The target is a bacterial phospholipid-binding protein of the PBP family.

Target sequence: MSMTIRSEAFDDGRAIPRRYSDDGEDVSPPLAWSDLPEGTRELALIVDDPDAPTPEPWVHWVLCKVPADVQALAEGLPGSPKLNTPSGARQGKNSWGGDGYRGPAPPRGHGTHHYHFQLYALDAPLQTSAGLDKGSLLRAMQGHILARAELVGTYQR

Starting minibinder sequence: QKVTKEEIKKGVKTIKEISKLMFGGDKKKAEKKIKKLLKIIEKNPEKAIKQIDAVFKYFASKYSKDQDSFYLISLLKHEIEKNGYDYDKFLQ

Co-folded model of the target and the binder:
């Protein structure tokens, strides 16, 4: 069996509820995963939108240092660089310059955007650096990725 | 070179104007205004980049739901870097 990521709030390929978007409460959705590879020490998550009219995908969430014994995230994680729950987890900068999750905000007339929740299982604890963002996280994970899993949500205004 | 409050407010107004044009139906006029901004940046890139960064932070604190303006600022950063300026280096 291979690693999977899911949400109780929306099915893969389906709409993200308004609650988790800029139109609603703008809180992180609940997530769960299963079937982590043997040897997994930490998990990381990157959420981005490749449909944004920007040169690079628009980053909605950077999360890492999630302990391997954690199998789910409750909705509404605080927007801080260090989390108490999950213990030791860290959040990096999203494309707005804030820490943590920020939900779908596609402007009217942009059509349907696809938000990729990309989970990474890692074989070693990461060294965090100042200025954590998608780029620095990807560099830190290089050579340590045991598995990847993806959940895609959609949103349209 | 410290960016003044008046310079931030003017920058915010300019970004909102251009983003409405770019994403709201007069892309040619938006592109003309962007070309003028890039010429101003060439004359004093350190000051211009500091102003753009200050305007971005102002949007983050005051206009967080104006997503077209955030997209426009990201496009401007890209154009600045394409023209040989190291955006992040000027902010140190």

All structures and outcomes here come from computation, and none reflects a measured affinity.

The first variant carries Y71Q, and predicted affinity decreases sharply against the reference, meaning the best design so far and at this point the starting one. Y71, on the binder's helix 4, lies against target residues A52, P53, T54, W58, P107 and H110. With glutamine there, the complex cannot be modelled with confidence. A flexible amide probably cannot replace a broad ring among these prolines and aromatic side chains.

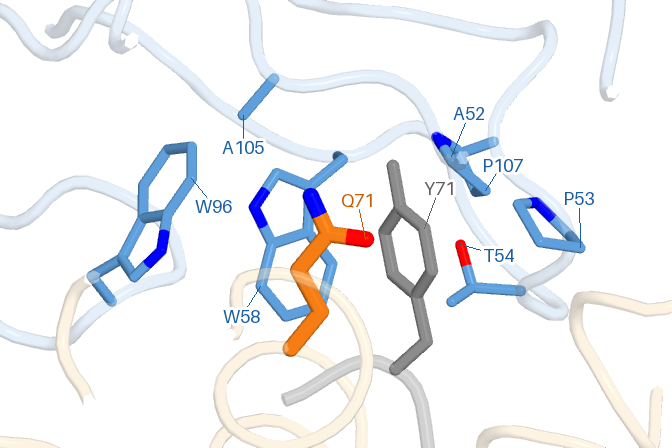
Y71Q near target A52, P53, T54, W58 and P107, with the old side chain in gray, the new one in orange and target residues in blue. Dashes in these pictures mark polar contacts in a single prediction; some don't hold up in repeat predictions, and the text doesn't count them.

F70N/Y71P is predicted to impair binding severely. In the reference, the binder's F70 rests on target W58 and W96, next to the patch covered by Y71. The variant has no reliable placement on the target. Both rings are gone, and proline may also distort helix 4, but these effects cannot be separated.

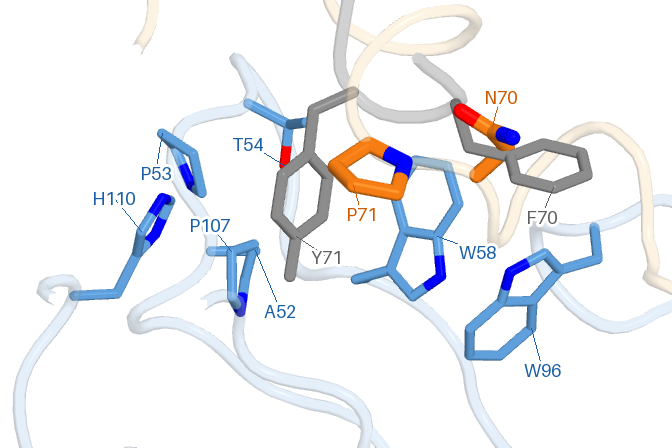
F70N/Y71P laid onto the earlier design's pose, near target A52, P53, T54, W58, W96 and P107.

S64A leaves predicted affinity essentially unchanged, and the reference keeps serine. This binder loop residue hydrogen-bonds to target R102 through its backbone, and alanine does the same, which suggests that the serine hydroxyl adds little.

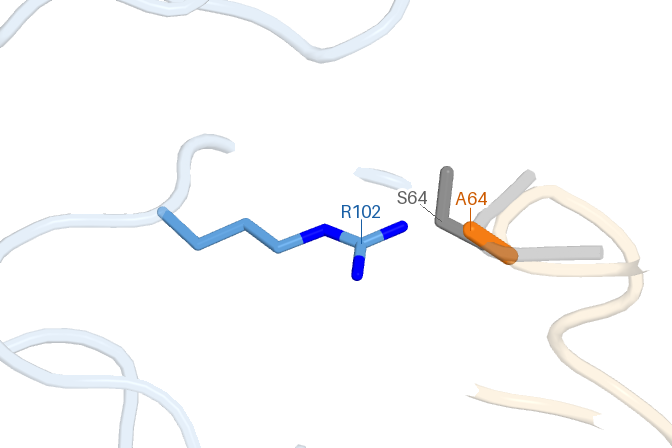
S64A beside target R102.

With F23H/Y71H, predicted affinity decreases greatly. The binder's F23, on helix 1, normally meets target P53, a proline that Y71 also touches. With histidine at both positions, the binding mode becomes uncertain. These smaller, more polar rings may cover the prolines poorly, though neither substitution can be blamed alone.

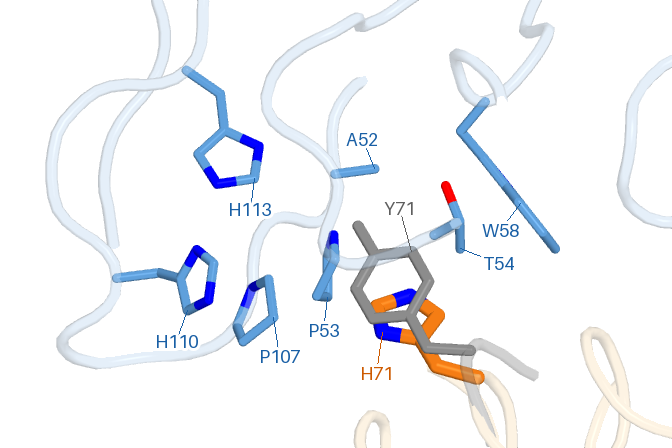
Y71H near target A52, P53, T54, W58, P107 and H110.

F56Q/Q67F is also predicted to impair binding heavily. Both binder positions face target W96: F56 lies against it from helix 3, while Q67 on helix 4 hydrogen-bonds to it and touches both it and target P107. No dependable model of the variant complex emerges. Exchanging the ring and the amide removes a nonpolar contact and a hydrogen bond at once, so W96 may need each in its original place.

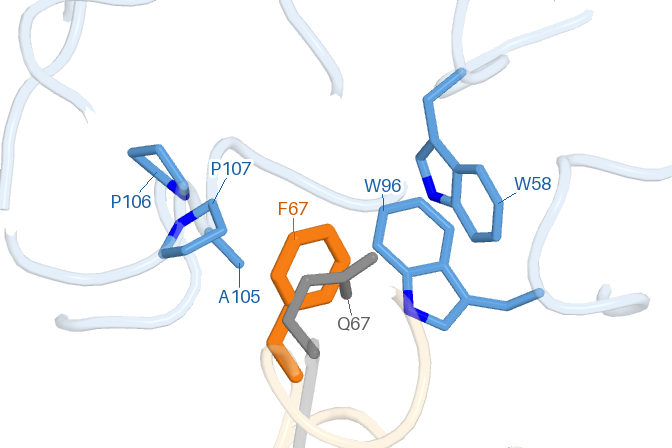
Q67F near target W58, W96, A105 and P107.

Predicted affinity increases with S74A, and this variant becomes the reference. Position 74 on the binder's helix 4 sits against target W58 as either serine or alanine, so the contacts alone do not explain the gain. Alanine favors a helix and avoids placing a hydroxyl against the tryptophan ring, and either property could help.

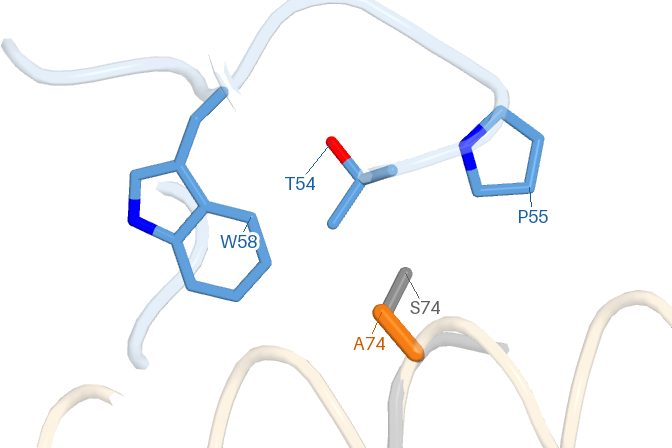
S74A near target T54, P55 and W58.

K65M/D68N brings a large decrease in predicted affinity. In the new reference, the binder's loop residue K65 lies against target D22 and hydrogen-bonds to its backbone, whereas methionine makes no lasting contact. On helix 4, N68 sits more fully against target P107 than D68 does, but the backbone hydrogen bond from binder S64 to target R102 disappears. The loop may have lost its hold, although the pair also removes two charges and the cause is not isolated.

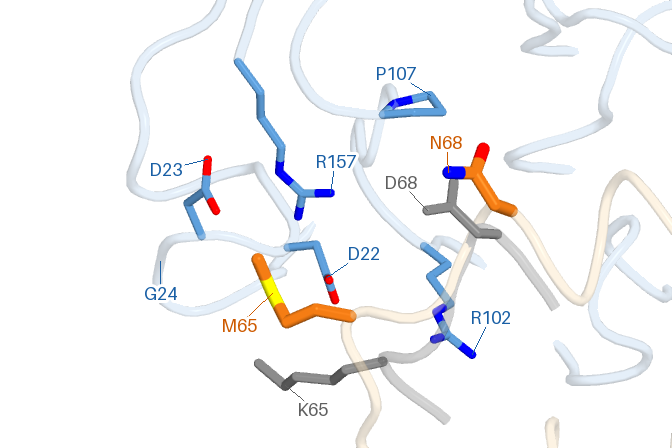
K65M/D68N near target D22, R102 and P107.

A60I/S64W is predicted to impair binding substantially, and the contacts do not show why. Binder position 60, on helix 3, only grazes target W96 before and after, and W64 keeps the backbone hydrogen bond to target R102. Both new side chains are bulkier, so crowding around the binder's loop is one possibility.

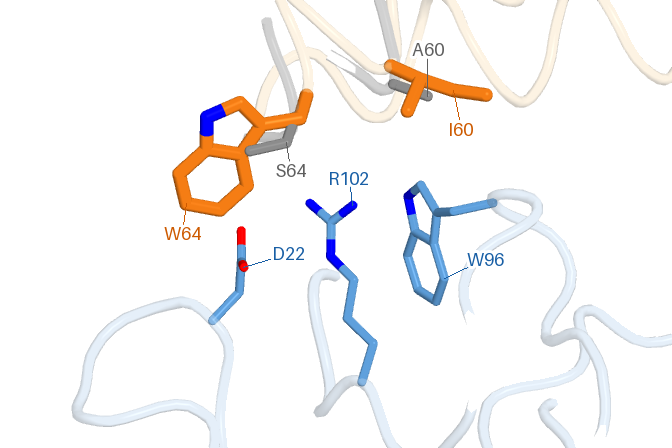
A60I/S64W near target D22, W96 and R102.

Predicted affinity decreases steeply with Y71L. The reference tyrosine spans target A52, P53, T54, W58 and P107, while the leucine variant cannot be placed with confidence. Taken with Y71Q, this suggests that nonpolar character is not enough and that the patch needs the reach and flat shape of tyrosine.

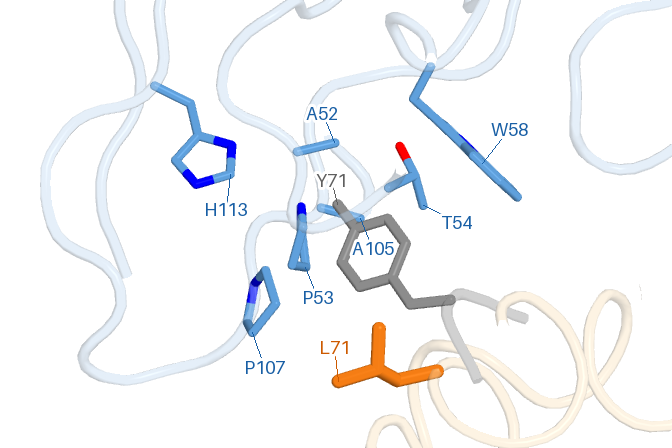
Y71L near target A52, P53, T54, W58 and P107.

Q67Y is predicted to impair binding drastically. The binder's Q67 hydrogen-bonds to target W96 and fits against W96 and A105, and tyrosine leaves the arrangement of the complex in doubt. A large, rigid ring probably neither fits this space nor reproduces the amide's hydrogen bond, a reading consistent with the earlier variant containing Q67F.

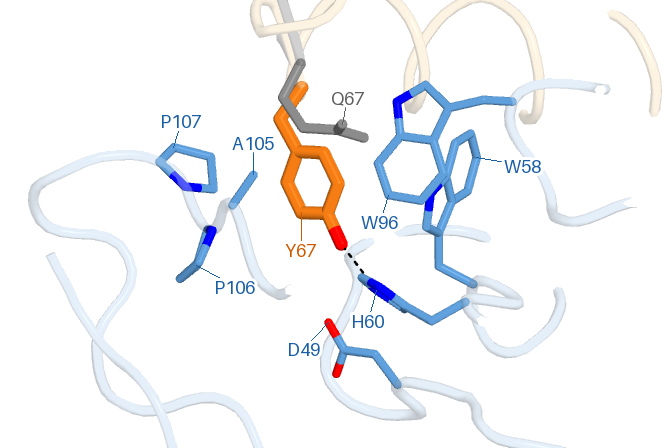
Q67Y near target W58, W96, A105 and P107.

For F23I/L75A, the decrease in predicted affinity is large. The binder's F23 covers target P53, but isoleucine has no stable contact there. L75, on helix 4, rests on target P55, which alanine hardly reaches. Both substitutions withdraw nonpolar surface from the same target loop, which plausibly explains their joint effect.

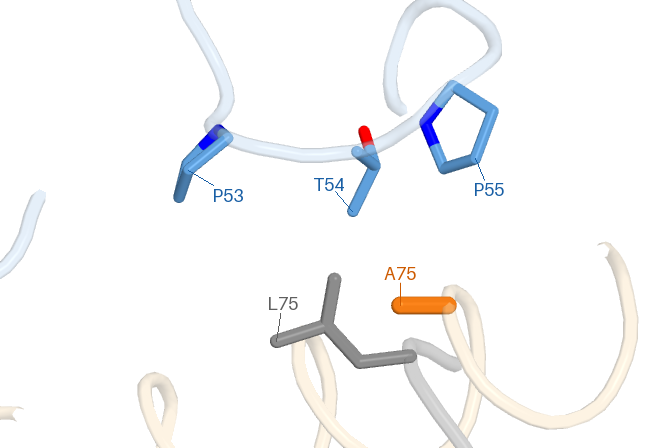
L75A near target P53, T54 and P55.

Q67Y/F70M is predicted to impair binding strongly. It replaces the binder amide that hydrogen-bonds to target W96 and the ring that lies against target W58 and W96, and the modelled complex is unreliable. Q67Y alone has a similar result, so this says little about methionine at 70 except that it offers no rescue.

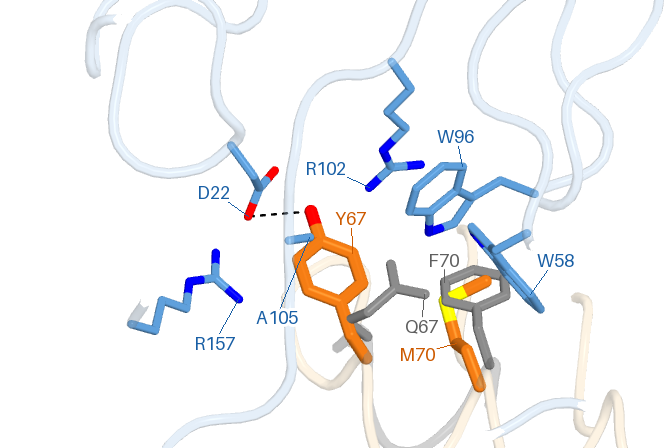
Q67Y/F70M near target W58, W96, R102 and A105.

F23Y/Y63K is predicted to improve binding and becomes the reference, with S74A retained. The binder's Y23 keeps an aromatic ring on target P53 and adds a hydroxyl, with no new hydrogen bond evident. In the binder's loop, Y63 has no persistent target contact, while K63 just brushes target R102. These small differences do not account for the gain, and it cannot be assigned to either substitution.

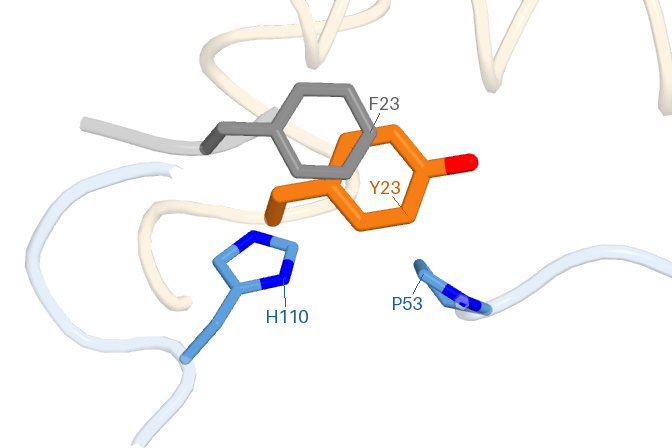
F23Y near target P53 and H110.

With F56Q/Y71F, predicted affinity decreases by a wide margin. The binder's F56 lies against target W96 and G97, and glutamine instead hydrogen-bonds to the backbone of target S95 and W96. F71 retains the tyrosine's contacts apart from target H110. Elsewhere, binder A74 settles against target W58, and binder D68 comes away from target P107. The new hydrogen bonds apparently do not make up for what is lost, but the ring at 56 and the hydroxyl at 71 cannot be weighed separately.

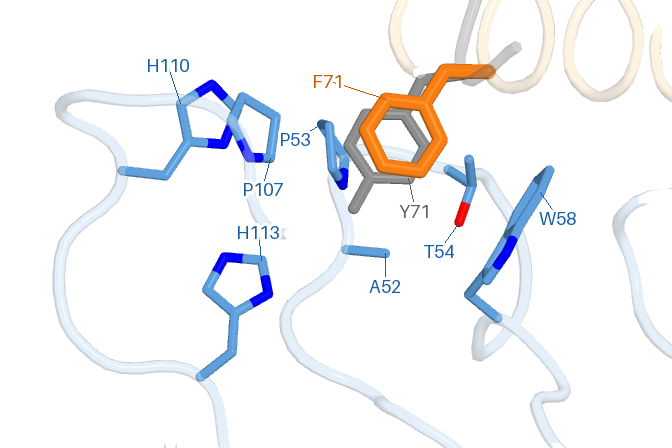
Y71F near target A52, P53, T54, W58, P107 and H110.

Y23M/A74D is predicted to impair binding. Methionine at binder position 23 gives up the contact with target P53, as isoleucine does. The binder's A74 only lightly touches target T54 and W58 in this reference, and aspartate presses more closely on both. That extra contact puts a charge beside a tryptophan ring, which may be costly, though the lost ring at 23 could equally be responsible.

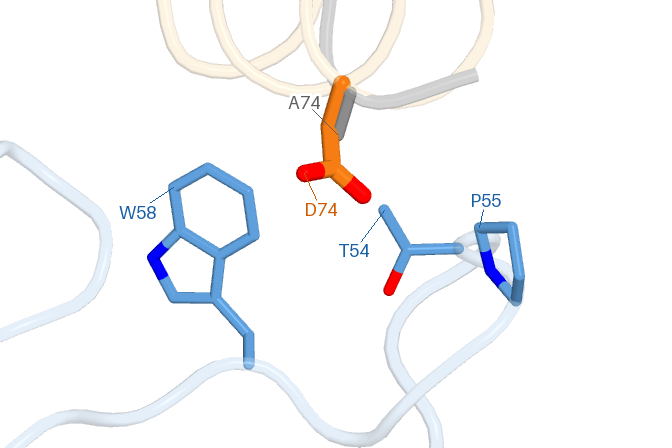
A74D near target T54, P55 and W58.

M22Q makes no appreciable difference to predicted affinity and is not carried forward. Neither methionine nor glutamine at this position on the binder's helix 1 stays in contact with the target, which probably explains the tolerance.

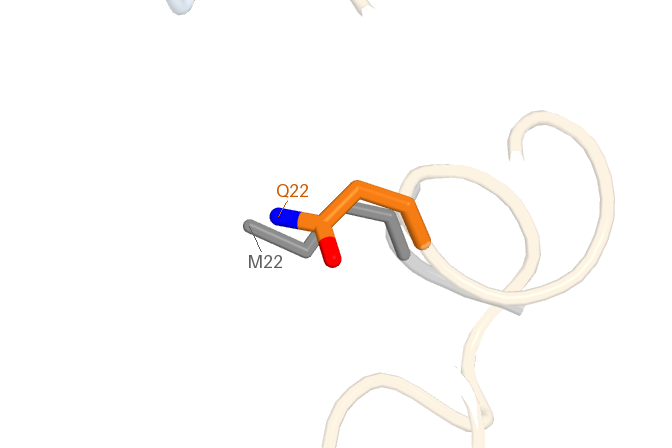
M22Q, with no target residue close enough to be drawn.

Predicted affinity decreases with A74M. Methionine makes fuller contact with target W58 than the binder's alanine does, so more contact is not necessarily better. Together with the serine and aspartate results, this suggests that position 74 suits a small nonpolar side chain, perhaps because it lets helix 4 sit close to the target.

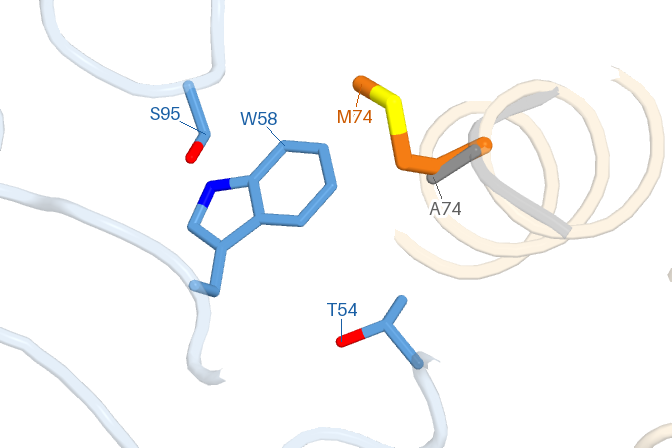
A74M near target T54, W58 and S95.

F56M is predicted to impair binding, and the reference stands. Methionine at this helix 3 position still touches target W96 but loses the phenylalanine's contact with target G97. A flat ring seems to cover this loop better than a flexible chain, which also fits the two variants containing F56Q.

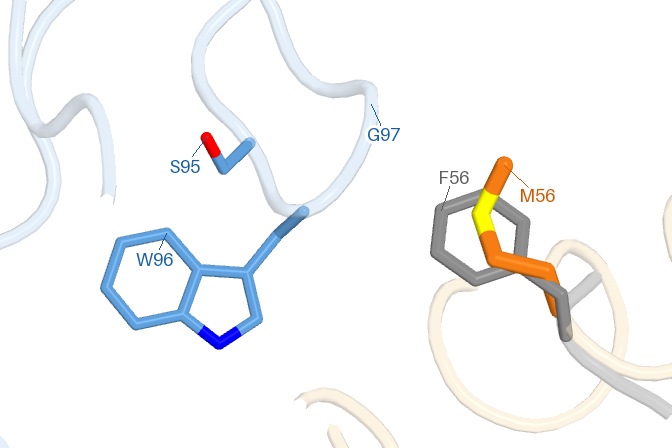
F56M near target S95, W96 and G97.

The best design overall carries F23Y/Y63K/S74A. Its predicted affinity is much higher than that of the starting design, and its interface is modelled with confidence.

Final sequence: QKVTKEEIKKGVKTIKEISKLMYGGDKKKAEKKIKKLLKIIEKNPEKAIKQIDAVFKYFASKKSKDQDSFYLIALLKHEIEKNGYDYDKFLQ

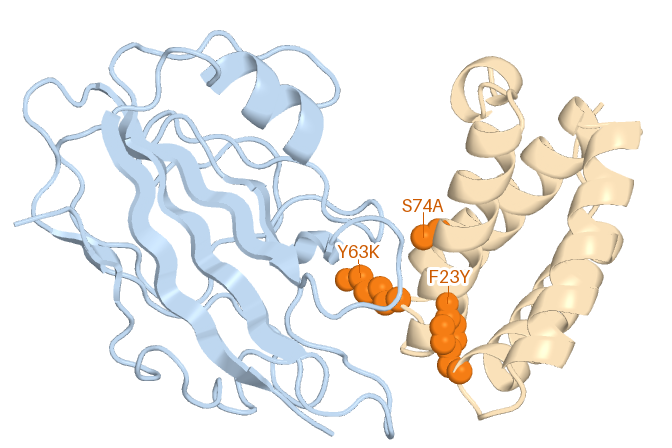
The final complex, with the target in pale blue, the binder in pale orange and the side chains that differ from the start as orange spheres.

The predictions favor a binder that lays aromatic rings on this target's tryptophans and loop prolines. Binder Y71 spans target A52, P53, T54, W58, P107 and H110, and every variant that replaces it fares far worse. Binder F56 covers target W96 and G97, and is preferred to methionine. Evidence from paired substitutions also supports phenylalanine at binder 70, against target W58 and W96, and tyrosine or phenylalanine at binder 23, against target P53. Lysine at binder 63 is favored only as tested, together with Y23.

Around these rings, the predictions favor glutamine at binder 67 for its hydrogen bond to target W96, and alanine at 74 beside target W58. Binder 64 holds target R102 through its backbone and accepts serine or alanine. In the final model, binder D68 hydrogen-bonds to target H110 and binder H78 rests on target P55, though neither is tested alone. The changes to avoid are replacing the interface rings with aliphatic or small polar side chains, putting a ring at 67 and enlarging 74. On the weaker evidence of pairs, it also looks best to keep the binder's K65, D68 and L75, and to avoid added bulk at 60 and 64.